Mutating a nanobody against a Thermodesulfovibrio nucleotidyltransferase domain

The target is a polymerase beta nucleotidyltransferase domain-containing protein from Thermodesulfovibrio.

Target sequence: MKELIEKEKILSKIRDILIKYGNSIKFAYLFGSVAKGHSDEYSDIDIGIYFAENLSDEVKNSVRFEIMDTLEPYKVDICYLDSDDIDPEIFLEATDGIPIIINDEETLYDARIKYVHLFEELKSLA

Starting nanobody, numbered sequentially along the chain: QVQLQESGGGLVQPGGSLRLSCAASGTSFRLYYVGWYRQAPGKERELVASIFLNGRTEYAESVEGRFTISRDNVKNTLYLQMNSLKPEDTAMYYCRDFVRQSWGQGTQVTVSS

In silico complex, binder last:
Amino acid sequence: MKELIEKEKILSKIRDILIKYGNSIKFAYLFGSVAKGHSDEYSDIDIGIYFAENLSDEVKNSVRFEIMDTLEPYKVDICYLDSDDIDPEIFLEATDGIPIIINDEETLYDARIKYVHLFEELKSLA
Amino acid sequence: QVQLQESGGGLVQPGGSLRLSCAASGTSFRLYYVGWYRQAPGKERELVASIFLNGRTEYAESVEGRFTISRDNVKNTLYLQMNSLKPEDTAMYYCRDFVRQSWGQGTQVTVSS
């Protein structure tokens, strides 16, 4: 169907960009309405990217810019999954989405365990 | 690295059912996002159904309500239950691991009187 074809085109374009950065990208996910198949021409494209630890802000910005430029006219929101300030719920929502690449399965696994625990702690305090 | 092998295709009459299997093998792997595609002669390969590691599923409109994708994480096997088959469902069916960009070799489904 149209939504499935568009989703695969979006995934392919993002993957082609991210693959060029090799292990600088530990993993990346497509999430939000496009990943769930409820997209329309006004939907944001939500992308979560977990960058390698010693990566400069210049490289991260280059990745962001290239994705945003390639996916015009879509509005693209890029979430840094490696951020110390990330909302645990957002991390889990992103990684419940469609994986674009996974170069470091151990980091993904360990991070999900951490954020499940943090999410459960936050729920108990609310 | 993952290797995918489909089975369960065959010839069936309209209205019949088939169950496809895709056995996944390899070392140290998880099937994060996997799905079934099909390709009829002279047409492009199209996604039919997909399933996430957590069990969430998605379907093409043309098969929704008739096909059910499922997975067995213990056996690392992906299934497609196909009910109420129609002649337009005739195609080679492939399973795919999206993360690893791996494809199976395909299994033929033919719906004909």

Every structure and binding outcome here is a computed prediction, and none is measured in an assay.

Problem: Does the nanobody gain or lose affinity with F98W in CDR3?

Solution: It is predicted to gain affinity. F98 only grazes the target's helix at E8 and R15, whereas W98 rests against target E8 and L11 and hydrogen bonds to the backbone of target P99. Tryptophan's larger ring and NH donor probably suit this spot between helix and strand. This mutant becomes the current lead.

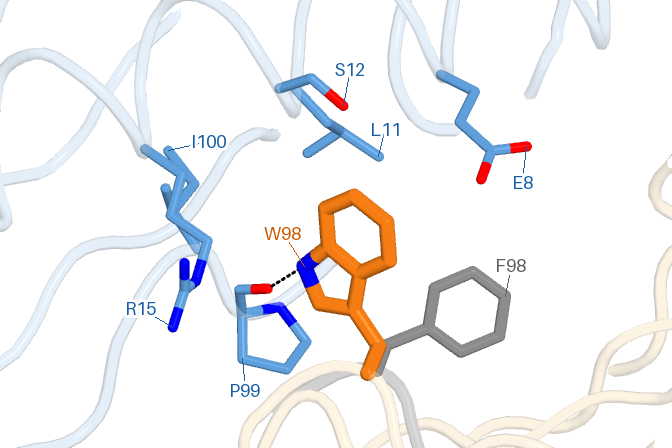
F98W near target E8, L11 and P99, with the old side chain gray, the new one orange and target residues blue. Dashes in these pictures mark polar contacts in a single prediction; the description keeps to bonds found in a majority of the models.

Problem: Would ordering Y59L in CDR2 with V99M in CDR3 give a better binder?

Solution: No, a much worse one is predicted. Position 59 brushes target L4 either way. V99 sits against target P99 and I102, but methionine keeps only I102. A compact side chain may fit this strand better, though the two effects are not separated.

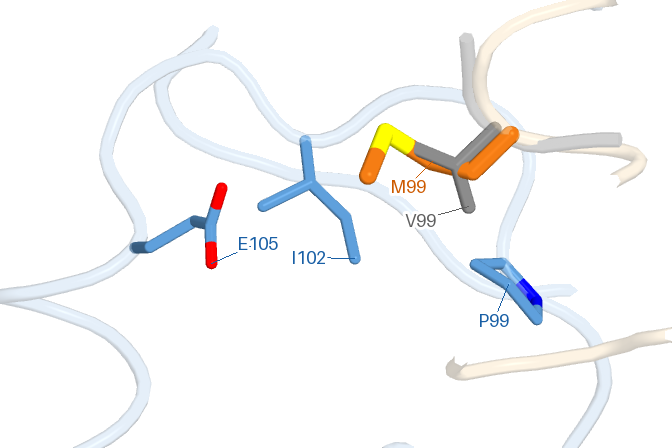
V99M beside target P99, I102 and E105.

Problem: Is binding increased, decreased or unchanged by R56G in CDR2 with R100K in CDR3?

Solution: Predicted binding is sharply decreased, and the mutant has no reliable placement on the target. In the current lead, R56 skims target K36 and D96, while R100 forms a salt bridge with target E105. Lysine keeps the charge but may miss arginine's bonding geometry, or glycine may loosen CDR2.

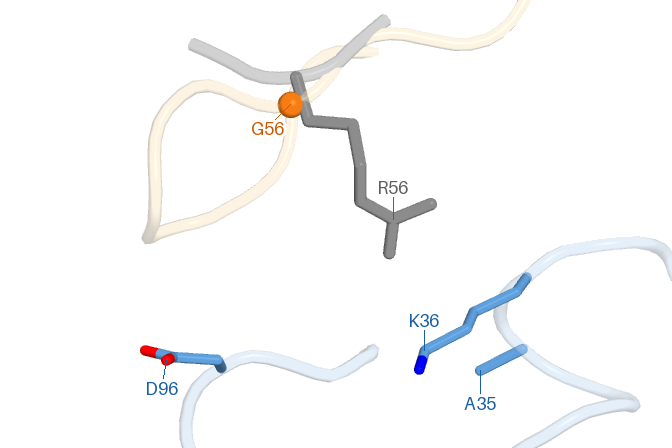
R56G near target A35, K36 and D96.

Problem: Do Y32H in CDR1, F52L in CDR2 and W98Q together gain or lose affinity?

Solution: Neither; predicted affinity is about the same. H32 keeps tyrosine's hydrogen bond to target E105 and contact with I102, but loses L108. L52 retains target I98 without G97, and Q98 gives up tryptophan's packing and backbone bond. A new hydrogen bond from nanobody R56 to the backbone of target A35 may offset these losses. The current lead stays.

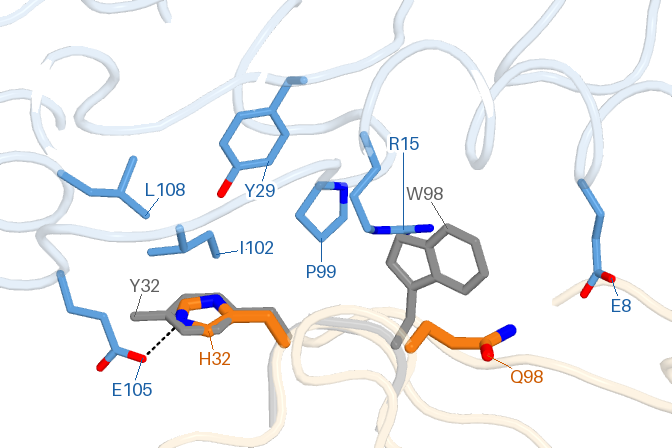
Y32H and W98Q among target E8, R15, I102 and E105.

Problem: Would R56N alone make a better binder?

Solution: No, a roughly equivalent one is expected. Arginine's faint contacts with target K36 and D96 disappear, and asparagine makes no lasting replacement. Those contacts seem to contribute little, and the mutation is not kept here.

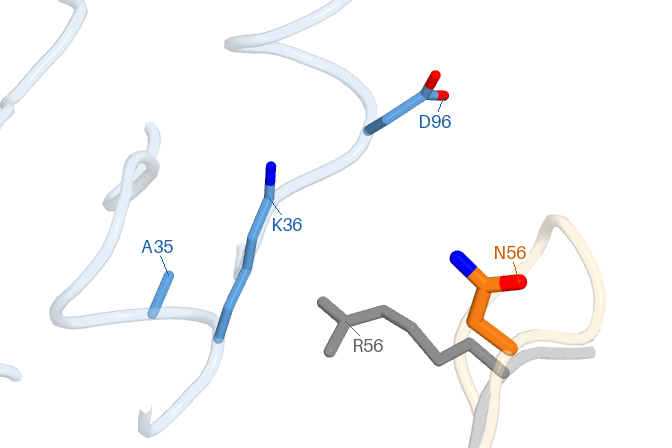
R56N alongside target A35, K36 and D96.

Problem: How do F52A and T57A, both in CDR2, affect binding?

Solution: Predicted binding is increased. A52 gives up phenylalanine's contacts with target G97 and I98, and position 57 has no consistent contact either way. Meanwhile, nanobody W98 gains packing against target R15 and a hydrogen bond to the backbone of target I100. A slimmer CDR2 may let CDR3 settle more closely. Both alanines join the current lead.

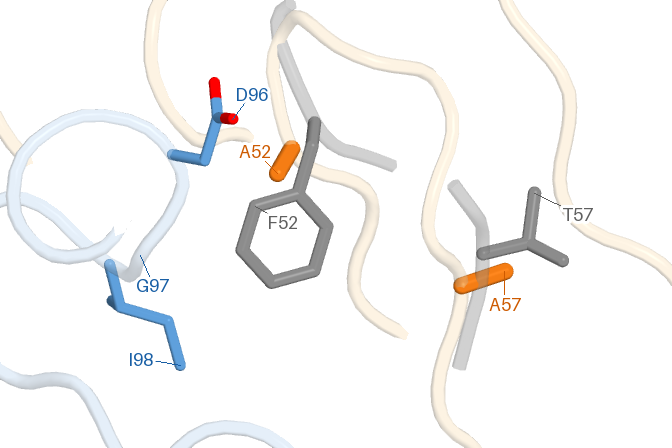
F52A and T57A with target D96, G97 and I98.

Problem: Does the nanobody gain or lose affinity with Y32W and Y33A in CDR1?

Solution: It loses a great deal of predicted affinity, and its position becomes uncertain. Y32 lies against target I102, E105 and L108 and hydrogen bonds to E105, while Y33 covers target I98 and P99. Tryptophan may crowd the first site, and alanine may leave the second bare.

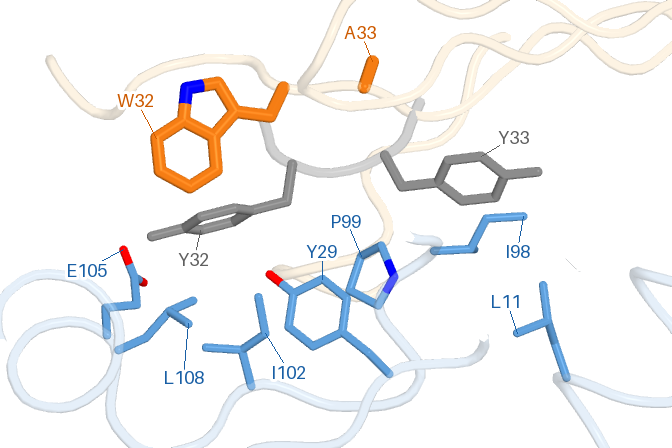
Y32W and Y33A laid onto the earlier design's pose, near target I98, P99, I102 and E105.

Problem: Would ordering Y32F, R56Y and W98D improve on the current lead?

Solution: No, the prediction is a much worse binder with no dependable docking. F32 lacks a donor for target E105, and Y56 replaces a marginal contact. D98 abandons tryptophan's packing on target L11, S12 and R15 and brings negative charge near target E8. That repulsion could explain why this mutant fares worse than the one carrying neutral Q98.

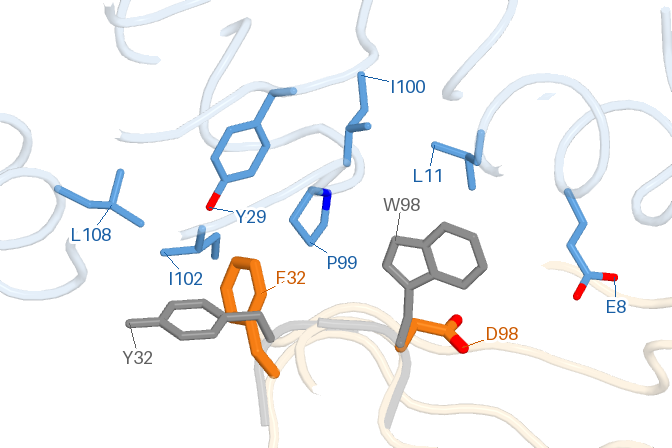
Y32F and W98D overlaid on the earlier design's pose, with target E8, L11 and I102.

Problem: Is binding increased, decreased or unchanged by Y33L with W98F?

Solution: It is greatly decreased in the prediction, which finds no convincing arrangement. Leucine removes the ring covering target I98 and P99, and phenylalanine lacks tryptophan's hydrogen-bonding NH. Reverting position 98 undoes an earlier gain, but the starting nanobody docks with F98, so Y33L probably contributes too.

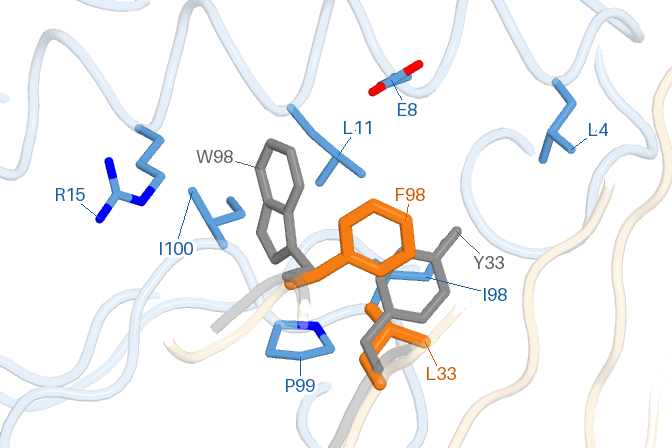
W98F and Y33L placed on the earlier design's pose, near target L11, I98 and P99.

Problem: Do S28G in CDR1, R56N and R100Y together gain or lose affinity?

Solution: They gain predicted affinity. G28 just reaches target E105, where serine has no regular contact, and N56 again drops arginine's faint contacts. Y100 trades the salt bridge with target E105 for a hydrogen bond, so positive charge appears optional there. R56N alone is neutral in an earlier lead, which hints at the other mutations without isolating either. All three enter the current lead.

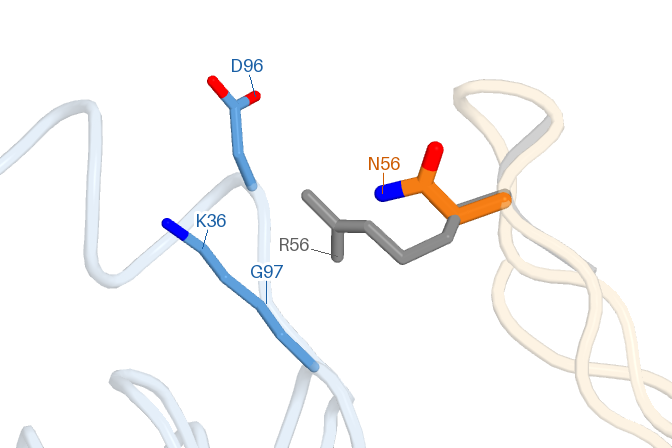
R56N next to target K36, D96 and G97.

Problem: Would R30P in CDR1, with R96Q and V99P in CDR3, give a better binder?

Solution: No, a far poorer one is expected, with no trustworthy binding position. R30 only brushes target Y109, but R96 forms a salt bridge with target E8 that neutral glutamine cannot make. V99 contacts target P99 and I102, and the new prolines may also distort their loops.

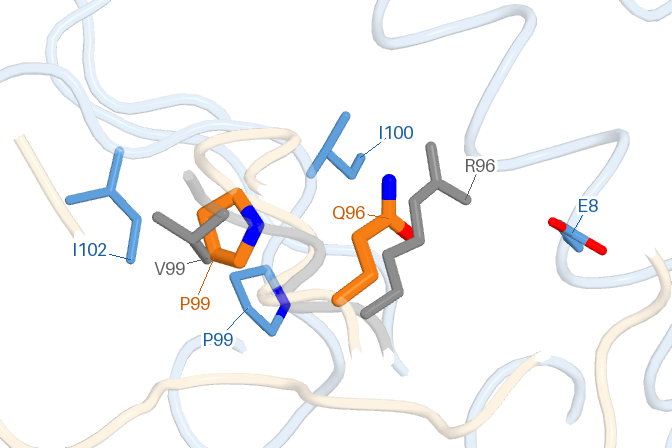
V99P and R96Q with target E8, P99 and I102.

Problem: How is binding affected by Y32F, Y100D and the CDR3 mutation Q101H?

Solution: Computed binding is strongly decreased, and the complex is poorly defined. Both tyrosines donate hydrogen bonds to target E105. Phenylalanine cannot, and aspartate would likely repel it. Histidine may also disturb Q101's contact with target R15.

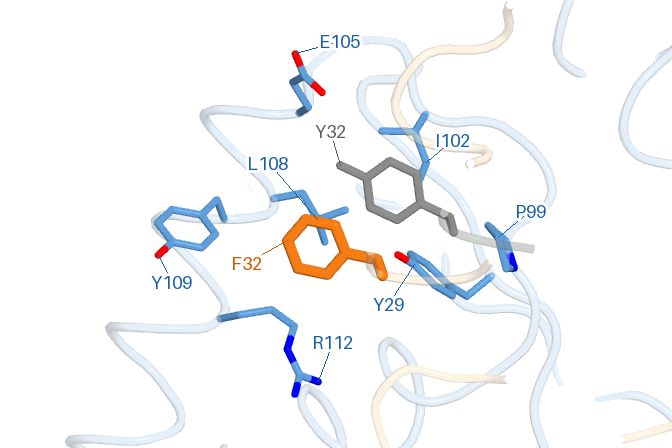
Y32F near target I102, E105 and L108.

Problem: Does the nanobody gain or lose affinity with S50G and E58K in CDR2, plus Q101K?

Solution: It is predicted to lose heavily, without a clear docking position. S50 only grazes target L4, but E58 rests on L4 and forms a salt bridge with target K7. The new lysines would face target K7 and R15, so charge repulsion is a plausible cause.

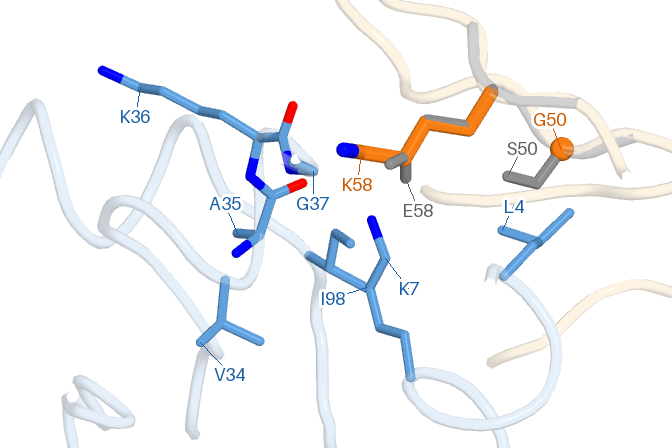
E58K and S50G superimposed on the earlier design's pose, near target L4 and K7.

Problem: Would ordering W98F, V99W and Y100W give a better binder?

Solution: No, a much weaker one is predicted, and its placement is doubtful. F98 cannot supply tryptophan's side-chain hydrogen bond, W99 may be too bulky against target P99 and I102, and W100 removes the hydroxyl that meets target E105. Any of these could contribute.

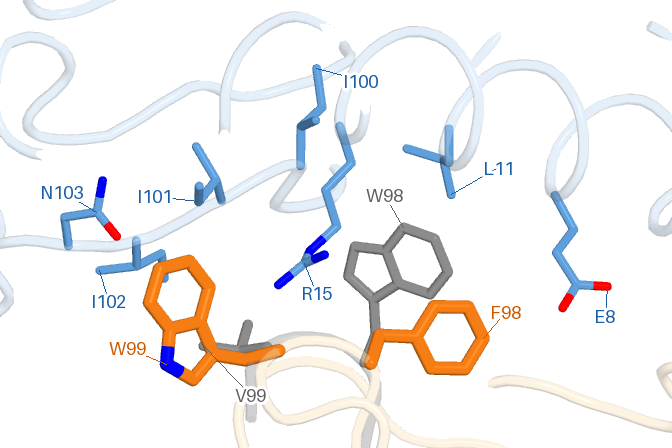
V99W and W98F set on the earlier design's pose, with target E8, L11 and I102.

Problem: Is binding increased, decreased or unchanged by Y100F alone?

Solution: Predicted binding is sharply decreased. Removing just the hydroxyl turns the hydrogen bond with target E105 into a glancing contact. Nanobody E61 also no longer sits near the like-charged target E3, yet this does not compensate. A ring alone seems insufficient at position 100.

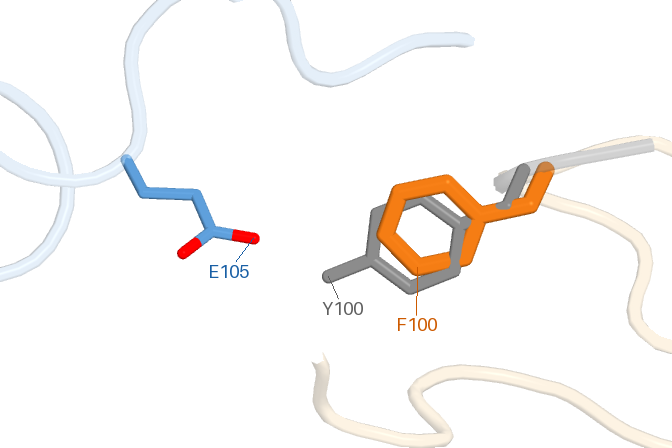
Y100F beside target E105.

Problem: Do G28P, R30N and Y33F, all in CDR1, gain or lose affinity?

Solution: They lose much predicted affinity, leaving the binding position unresolved. G28 and R30 make only light contacts, with target E105 and Y109 respectively, and F33 keeps a ring that could cover target I98 and P99. These contacts do not explain the drop; proline may reshape the loop.

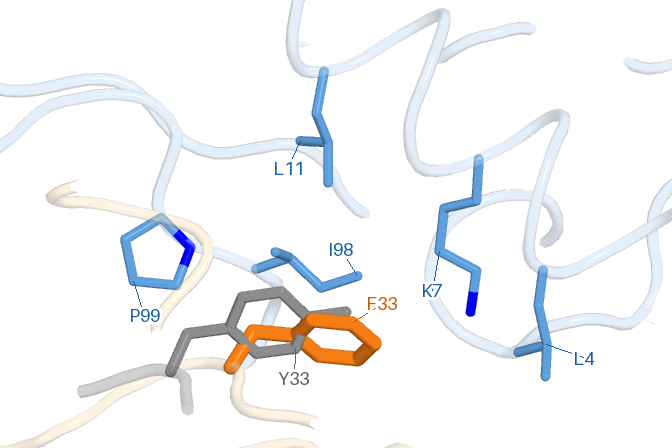
Y33F near target I98 and P99.

The best design overall carries S28G, F52A, R56N, T57A, F98W and R100Y. It has a confidently modelled interface and is predicted to bind far better than the starting nanobody.

Final sequence: QVQLQESGGGLVQPGGSLRLSCAASGTGFRLYYVGWYRQAPGKERELVASIALNGNAEYAESVEGRFTISRDNVKNTLYLQMNSLKPEDTAMYYCRDWVYQSWGQGTQVTVSS

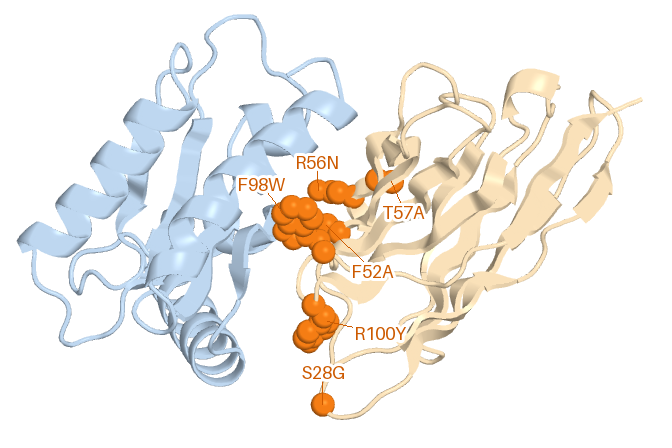
The final complex, with the target pale blue, the nanobody pale orange and side chains that differ from the start as orange spheres.

So what does this target want? The predictions favor tryptophan at nanobody position 98, lying against target L11, S12 and R15 and bonding to the backbone of target P99 and I100. They also favor hydrogen bond donors facing target E105. Tyrosine serves at both 32 and 100, with histidine tolerated at 32 in one combination and arginine workable at 100.

The target's hydrophobic strand is covered by the nanobody's Y33 ring and compact V99. Along the target's helix, nanobody R96 and framework Y37 meet E8, nanobody E58 pairs with K7, framework L47 covers L4, and nanobody Q101 rests on R15. These positions are never mutated alone, so the case for keeping them is less direct. In CDR2, the predictions favor the alanine pair at 52 and 57, while N54 bonds to the backbone of target D96.

The clearest thing to avoid is losing the donor at position 100. Mutants with several changes also argue against like charges facing target K7, E8, R15 or E105, larger side chains at 99, and prolines in the contacting loops.